Designing a minibinder for a DUF4351 domain-containing protein

The surface this binder covers is made of helices, with aliphatic and aromatic side chains lying among polar and charged ones. It belongs to a DUF4351 domain-containing protein from an unclassified Chamaesiphon, and the sequence shown may be just one domain of it.

Target: MGRNLALFQIRAIAKIVRLPTDSPYRQNALELFSNLKIVLENKQNKAPEETELMMNLSPLYLEQIDIATQKGRSEEGKSLIIRMLTRKLGTLDPNSIALINNLSLENIESLGDALLDFNTATDLTAWLDKSPRGIQ

Starting minibinder, 77 residues: SKEDREEIKEEGKEAIKKAAEKDPEEGEKAAKLLEEIEKAAEEGDEEKYLKAMKELKKFRNNAFLFNILLSYALSFL

Structure prediction before any mutation:
């Protein structure tokens, strides 16, 4: 059951993003996760489990992508998605990066939601193969 | 869901036990906070609940304990 901590974290983040934006519960939870991420990022000798939890905090950045998207900043959303995918899955294939950069705003948002469930680079390439896109 | 909440609680008890093996004071504080969260949520006491959430900051250097306690708190929402 210790293996389910990352799943609990992901579910908790999903609940947070659905709360009203002026909810004190939402504001508190986002602040707590942000503080944890900063502590983990600055820690010199992270355990492998700590690294996984830090990488799973990427959904907090999905809220920032959504805000930027509402303000018409889709290129910032693409850059953030690529950084989150790189942290979660490791170095991305150049073709995958090119495909992500050509995604519509709607597909960028869909990718942001889907990456919560990704465990391997194969999950990304499978997702990209289902999405319409131009040839490089 | 209620099933997810019970699973999180059981993982929380195990994380607290592990923390207590290394730092008994941290384990005791975490166990008390777990109970405070549950009590505040069951009583519908928003002020107590938010106060308990803020106490979670004290555990940010123990990422497993922090994440499971926060996940438990959020399971009531």

At the start, binder helix 1 lies against target F8, helix 3 runs past target Y25, N28 and L32, and helix 4 reaches target L5, A12, F33 and L36. All structures and binding effects here are computed, not measured, and may be mistaken. Each variant is built on the best design so far, called the parent, and its edits carry forward only if it beats that parent.

1. Is it correct to say that E46F+F64T+I68T outperforms the parent? No; it is predicted to underperform. In the parent, binder E46 touches target Y25, while binder F64 and I68 both cover target L5. The variant has no reliable binding pose, perhaps because two small threonines leave too little hydrophobic cover.

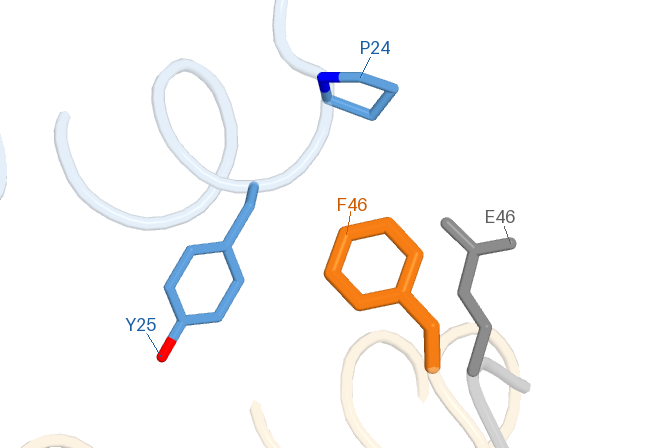
E46F beside target P24 and Y25, with the old side chain gray, the new one orange and target residues blue. Dashes in these pictures mark polar contacts in a single prediction; the description keeps to bonds found in a majority of the models.

2. What is the expected affinity change for M53W+L70Y? A decrease. Binder M53 rests on target N28 and A29, and binder L70 on target L32 and F33. The variant cannot be placed with confidence, suggesting that one or both new rings crowd this patch.

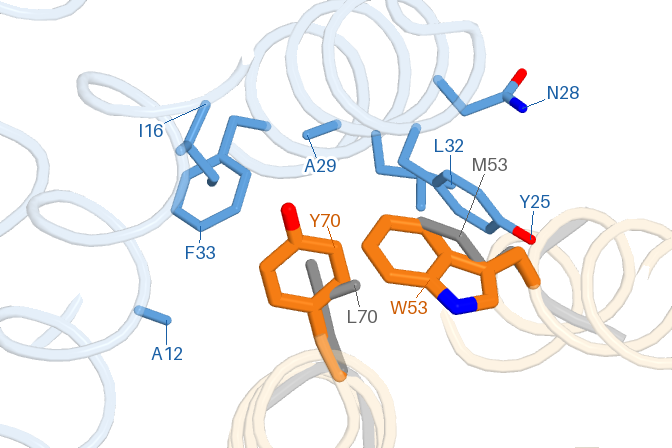
M53W+L70Y among target N28, A29, L32 and F33.

3. Would M53F+L56Y make the binder better? Probably not; predicted binding is far worse. Aromatics replace aliphatic side chains facing target N28, A29 and L32. No dependable pose emerges, so this variant alone cannot tell us which ring is at fault.

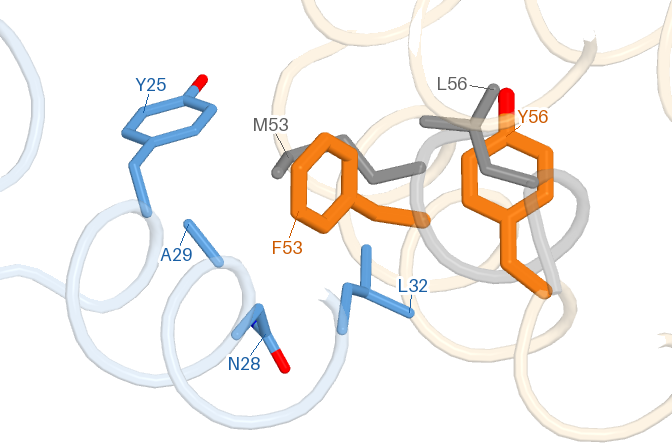
M53F+L56Y near target Y25, N28, A29 and L32.

4. Would you keep K57R+N67D+S75E or drop it? Drop it; modelled binding suffers. Binder R57 and E75 gain salt bridges to target E31 and R11, respectively. But binder D67 loses the hydrogen bond to target Q9 and sets a charge against target L5 and L53, which may cost more than the bridges repay.

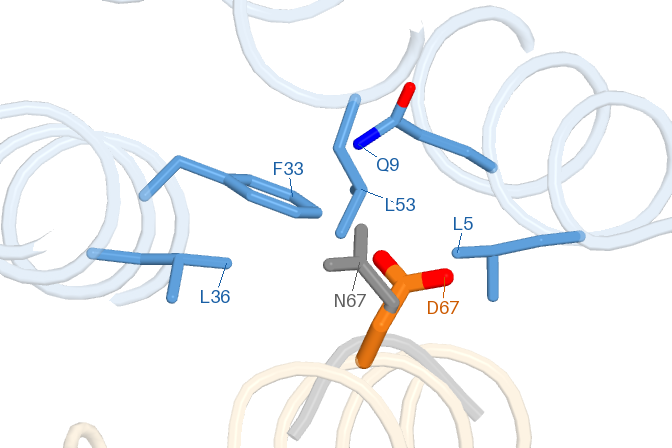
N67D among target L5, Q9, L36 and L53.

5. Is M53F+L77M likely to gain or lose affinity? Likely neither; predicted affinity holds. Binder F53 keeps target N28 and A29 and adds target Y25, which binder M77 also touches. Since phenylalanine is tolerated here, L56Y becomes the likelier culprit in variant 3.

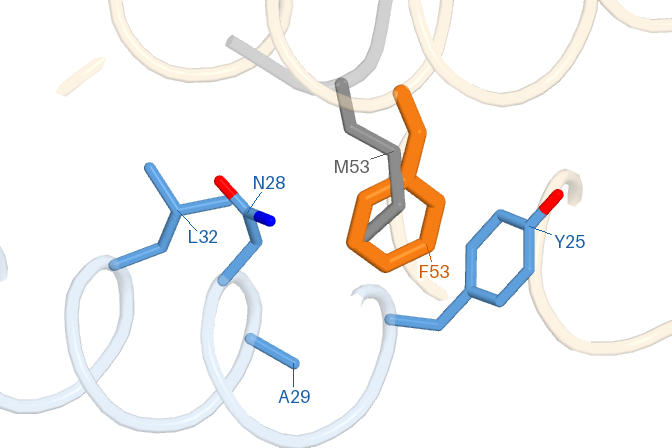
M53F beside target Y25, N28, A29 and L32.

6. Does I8L+F66E+S75T outperform the parent? No; it is computed to bind worse. Binder F66 covers target L32 and L36, where a glutamate would probably give up water without finding a partner. With no trustworthy pose and two other edits present, that remains an inference.

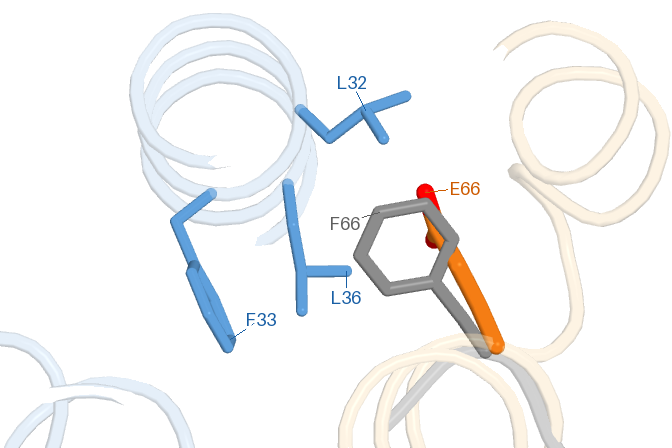
F66E near target L32, F33 and L36.

7. What affinity change should you expect from E7D+L77R? None to speak of. The shorter binder D7 only grazes target F8, while binder R77 still lies against target Y25. Arginine's long carbon stem may stand in for leucine.

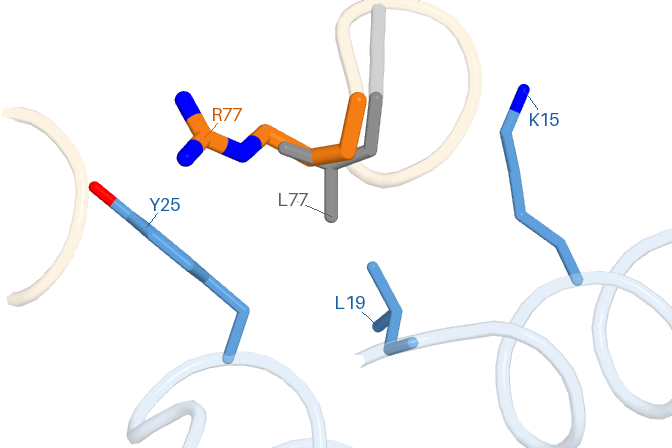
L77R near target K15, L19 and Y25.

8. Would D4M+L56F improve the binder? Probably not; predicted binding looks unchanged. Binder position 4 trades a salt bridge with target R11 for packing against target L7, F8 and R11. Binder F56 stays on target L32, hinting that tyrosine's hydroxyl, more than its ring, was the trouble in variant 3.

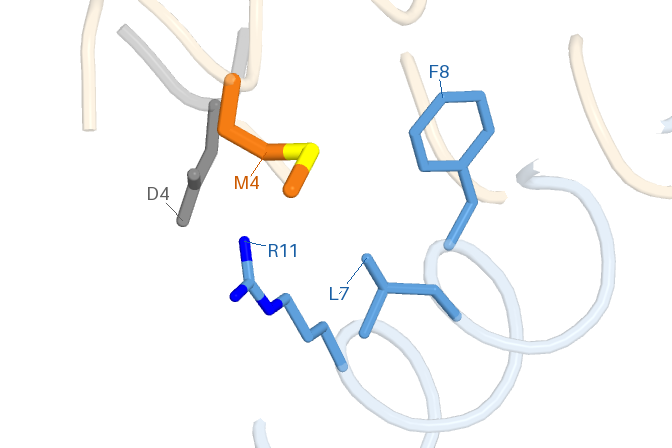
D4M beside target L7, F8 and R11.

9. Would you keep E46Y+F66Y+N67M or drop it? Either way; modelled binding doesn't shift, so the parent stays. Binder Y46 remains on target Y25, binder Y66 hydrogen-bonds to the backbone of target L32, and binder M67 retains target L5. Contacts lost elsewhere with target F8 and V39 may cancel any benefit.

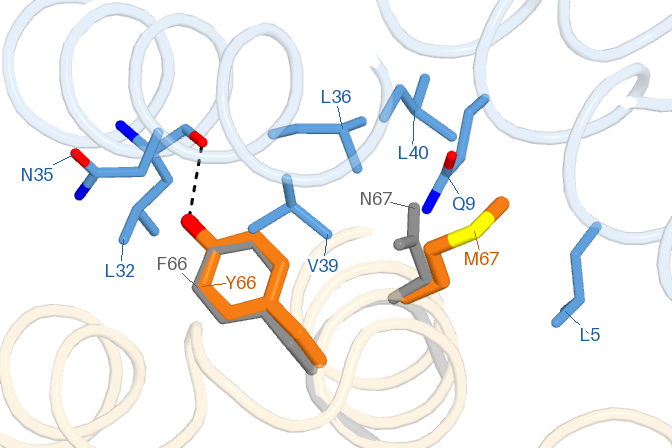
F66Y+N67M among target L5, Q9, L32, N35 and L36.

10. Is M53K+N67L likely to gain or lose affinity? It is predicted to lose a great deal. Lysine brings a charge to where binder M53 meets target A29, and leucine's side chain cannot hydrogen-bond to target Q9. Burying that charge is a plausible cause, but there is no convincing pose to check.

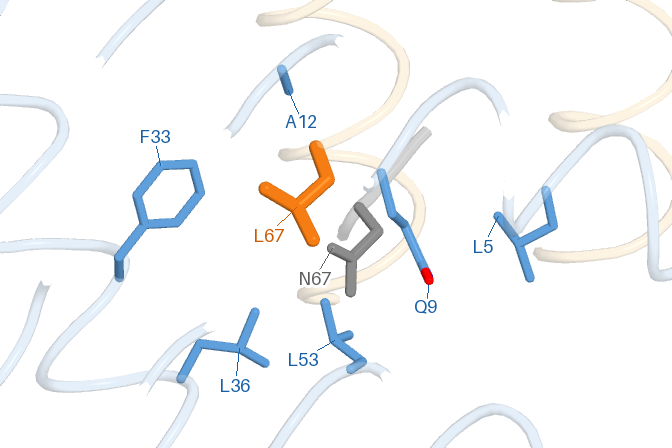
N67L among target L5, Q9, F33, L36 and L53.

11. Is it correct to say that K54Q+N67A outperforms the parent? Yes; it is predicted to bind better and becomes the parent. Binder Q54 hydrogen-bonds to target N28 and E31, where lysine merely leaned on the former. Binder A67 gives up the bond to target Q9 and sits against target L5 and L36. Either the new polar pairing or the small nonpolar side chain could be responsible.

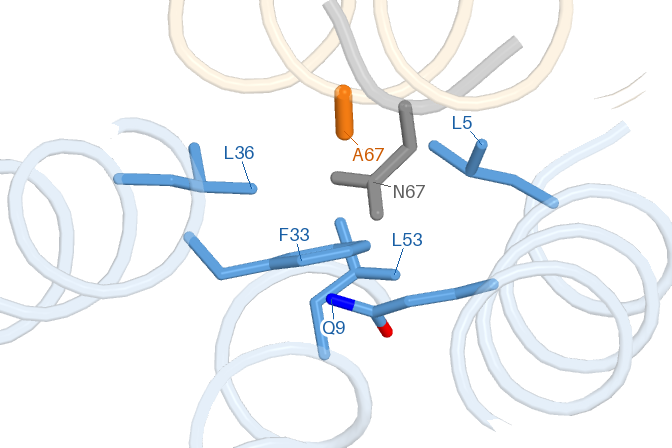
N67A among target L5, Q9, F33, L36 and L53.

12. What is the expected affinity change for L50Q+L56K+L77K? A large decrease. Binder L50 and L77 both contact target Y25, while binder L56 now only brushes target L32. The binder finds no settled position, possibly because polar replacements weaken both the packing around target Y25 and its own fold.

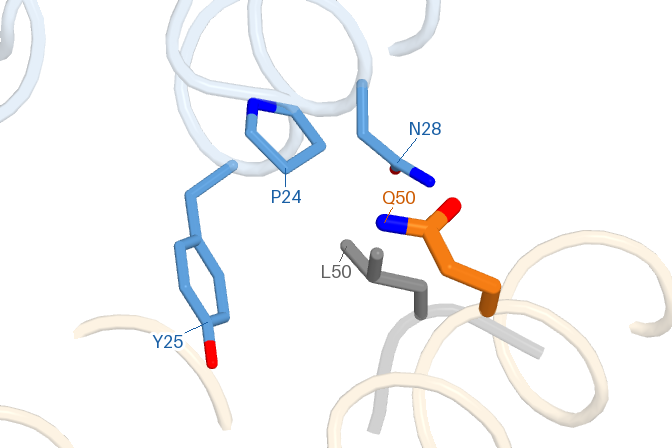
L50Q near target P24, Y25 and N28.

13. Would Q54L+L70H+L74Y make the binder better? Probably not; it looks far worse in the prediction. Leucine cannot make the hydrogen bonds of binder Q54, and polar rings replace binder L70 and L74, which together cover target A12, I16, A29, L32 and F33. The pose is uncertain, and any of these edits could contribute.

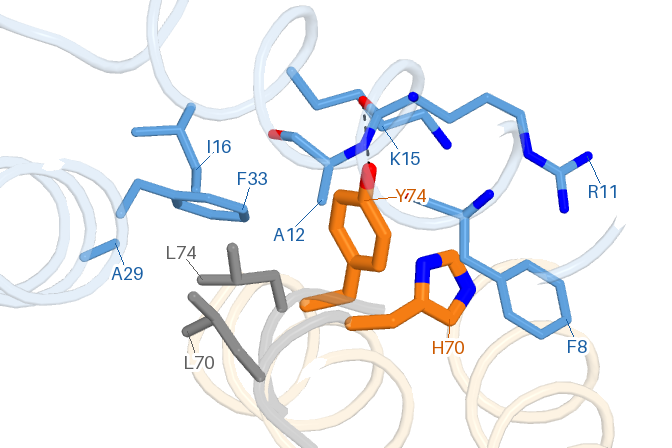
L70H+L74Y near target A12, I16, A29 and F33.

14. Would you keep E11I+K29E+S71V or drop it? Keep it; predicted binding improves, making this the parent. Binder V71 reaches target L5, F8 and Q9, where serine met only F8. Binder I11 stays on target F8 but loses a hydrogen bond to target N4, and binder position 29 has no steady target contact before or after. More nonpolar cover around target F8 plausibly explains the gain.

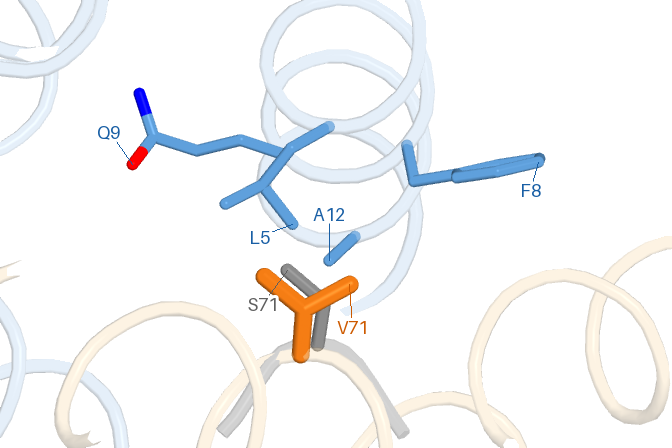
S71V among target L5, F8, Q9 and A12.

15. Is Q54L+L74W likely to gain or lose affinity? A heavy loss is predicted. Tryptophan may be too big for the space binder L74 fills between target A12, I16, A29 and F33. Yet no clear pose results, and Q54L again removes hydrogen bonding, so the two causes cannot be separated.

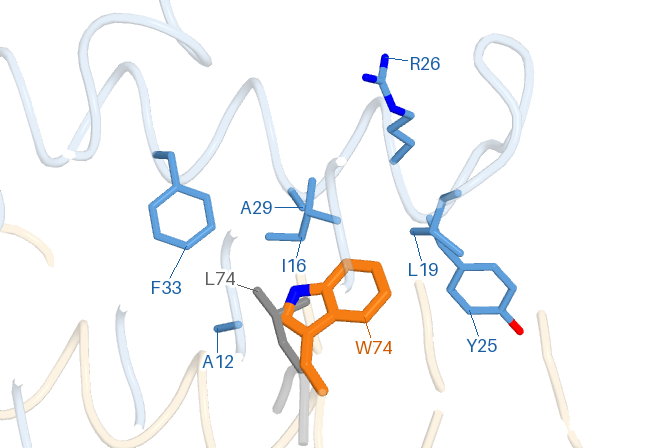
L74W among target A12, I16, A29 and F33.

16. Does M53Y+F64L outperform the parent? No; its computed binding falls far short. Binder M53 lies on target A29 and L32, and binder F64 on target L5 and E49. A buried hydroxyl at the first site or a missing ring at the second could be to blame, though the modelled complex is too doubtful to say.

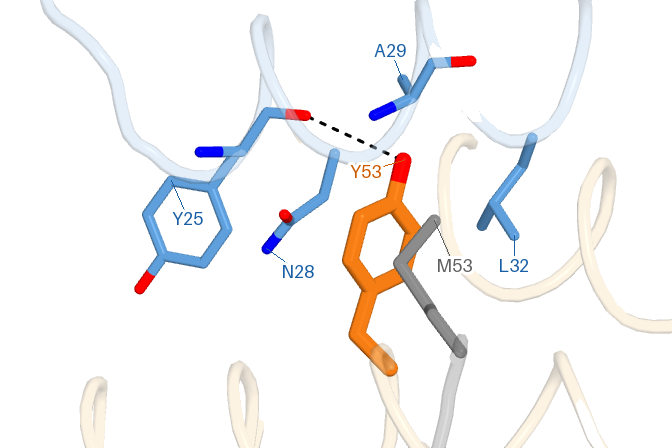
M53Y beside target Y25, N28, A29 and L32.

17. What affinity change should you expect from A63S+L77N? A large decrease. Binder S63 keeps target L40 and adds a hydrogen bond to target E50, but binder N77 hardly reaches target Y25. Leucine, methionine and arginine all held that contact, so asparagine may be too short and polar.

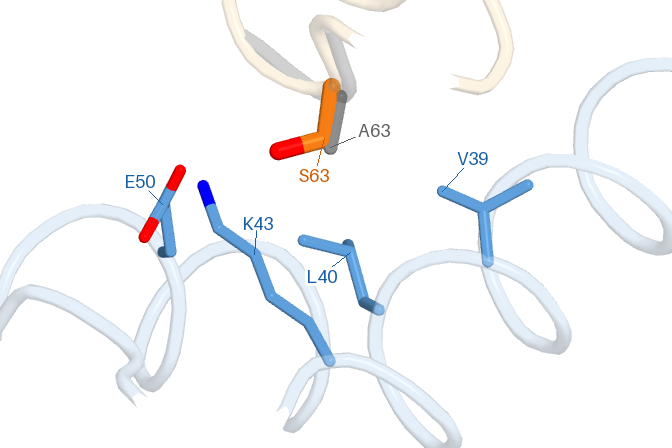
A63S near target V39, L40, K43 and E50.

18. Would M53I+I68S make the binder better? Probably, yes; predicted binding improves, and both edits carry forward. Binder I53 keeps target L32 but leaves target A29, binder S68 still touches target L5, and binder I11 now reaches that leucine too. These small shifts do not clearly explain the gain.

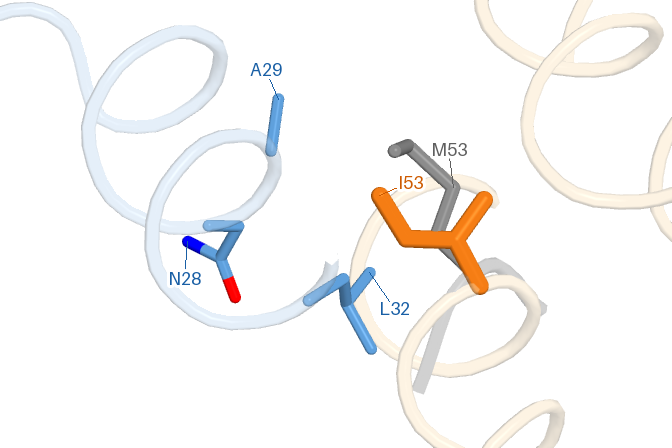
M53I beside target N28, A29 and L32.

19. Would you keep I8F+R60D+S75E or drop it? Drop it; modelled binding suffers badly. The new phenylalanine still meets target F8, binder D60 only skims target V39 as arginine did, and binder E75 gains a salt bridge to target K15. However, binder D4, I11 and F64 lose contact with target F8, L5 and L53, respectively, perhaps because the larger ring unsettles nearby packing.

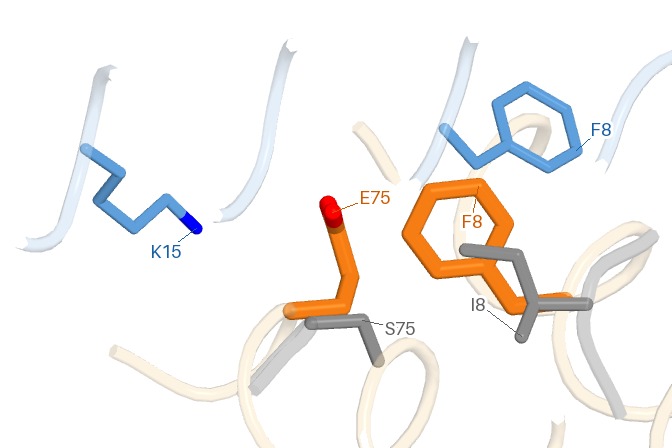
I8F+S75E near target F8 and K15.

The best design overall is variant 18, which carries E11I+K29E+M53I+K54Q+N67A+I68S+S71V. It is predicted to bind far better than the start, with a confidently modelled interface.

Final sequence: SKEDREEIKEIGKEAIKKAAEKDPEEGEEAAKLLEEIEKAAEEGDEEKYLKAIQELKKFRNNAFLFASLLVYALSFL

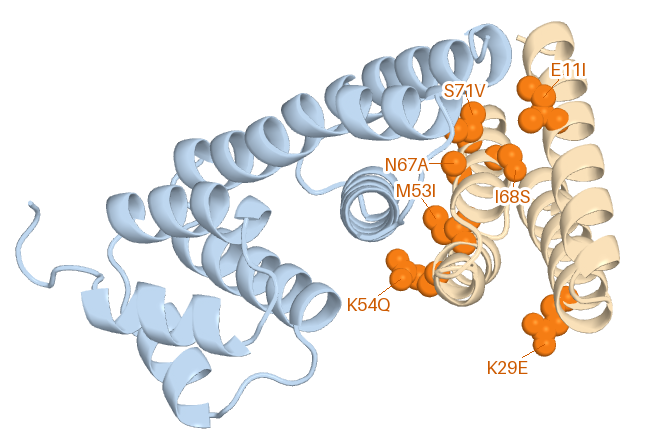
The final complex, with the target pale blue, the binder pale orange and side chains that differ from the start as orange spheres.

What does this target want from a binder? The predictions favor closely fitted nonpolar packing. Binder I8, I11 and V71 surround target F8, binder F64 covers target L5, and binder F66 and A67 meet target L36. Binder I53, L70 and L74 span the patch around target L32 and F33, while binder Y49, L50 and a side chain at 77 with enough hydrocarbon reach hold target Y25. Among polar contacts, the favored design pairs binder Q54 with target N28, binder D4 with target R11, and binder K57 with target E31.

The predictions disfavor variants with charges at binder positions 53, 66 or 67, rings at 8, 70 or 74, tyrosine at 53 or 56, leucine at 54, smaller side chains at 64, or asparagine at 77. Since edits always came in groups, each of these preferences is an inference. Added salt bridges did not rescue variants 4 and 19, so the predictions favor protecting the packing first.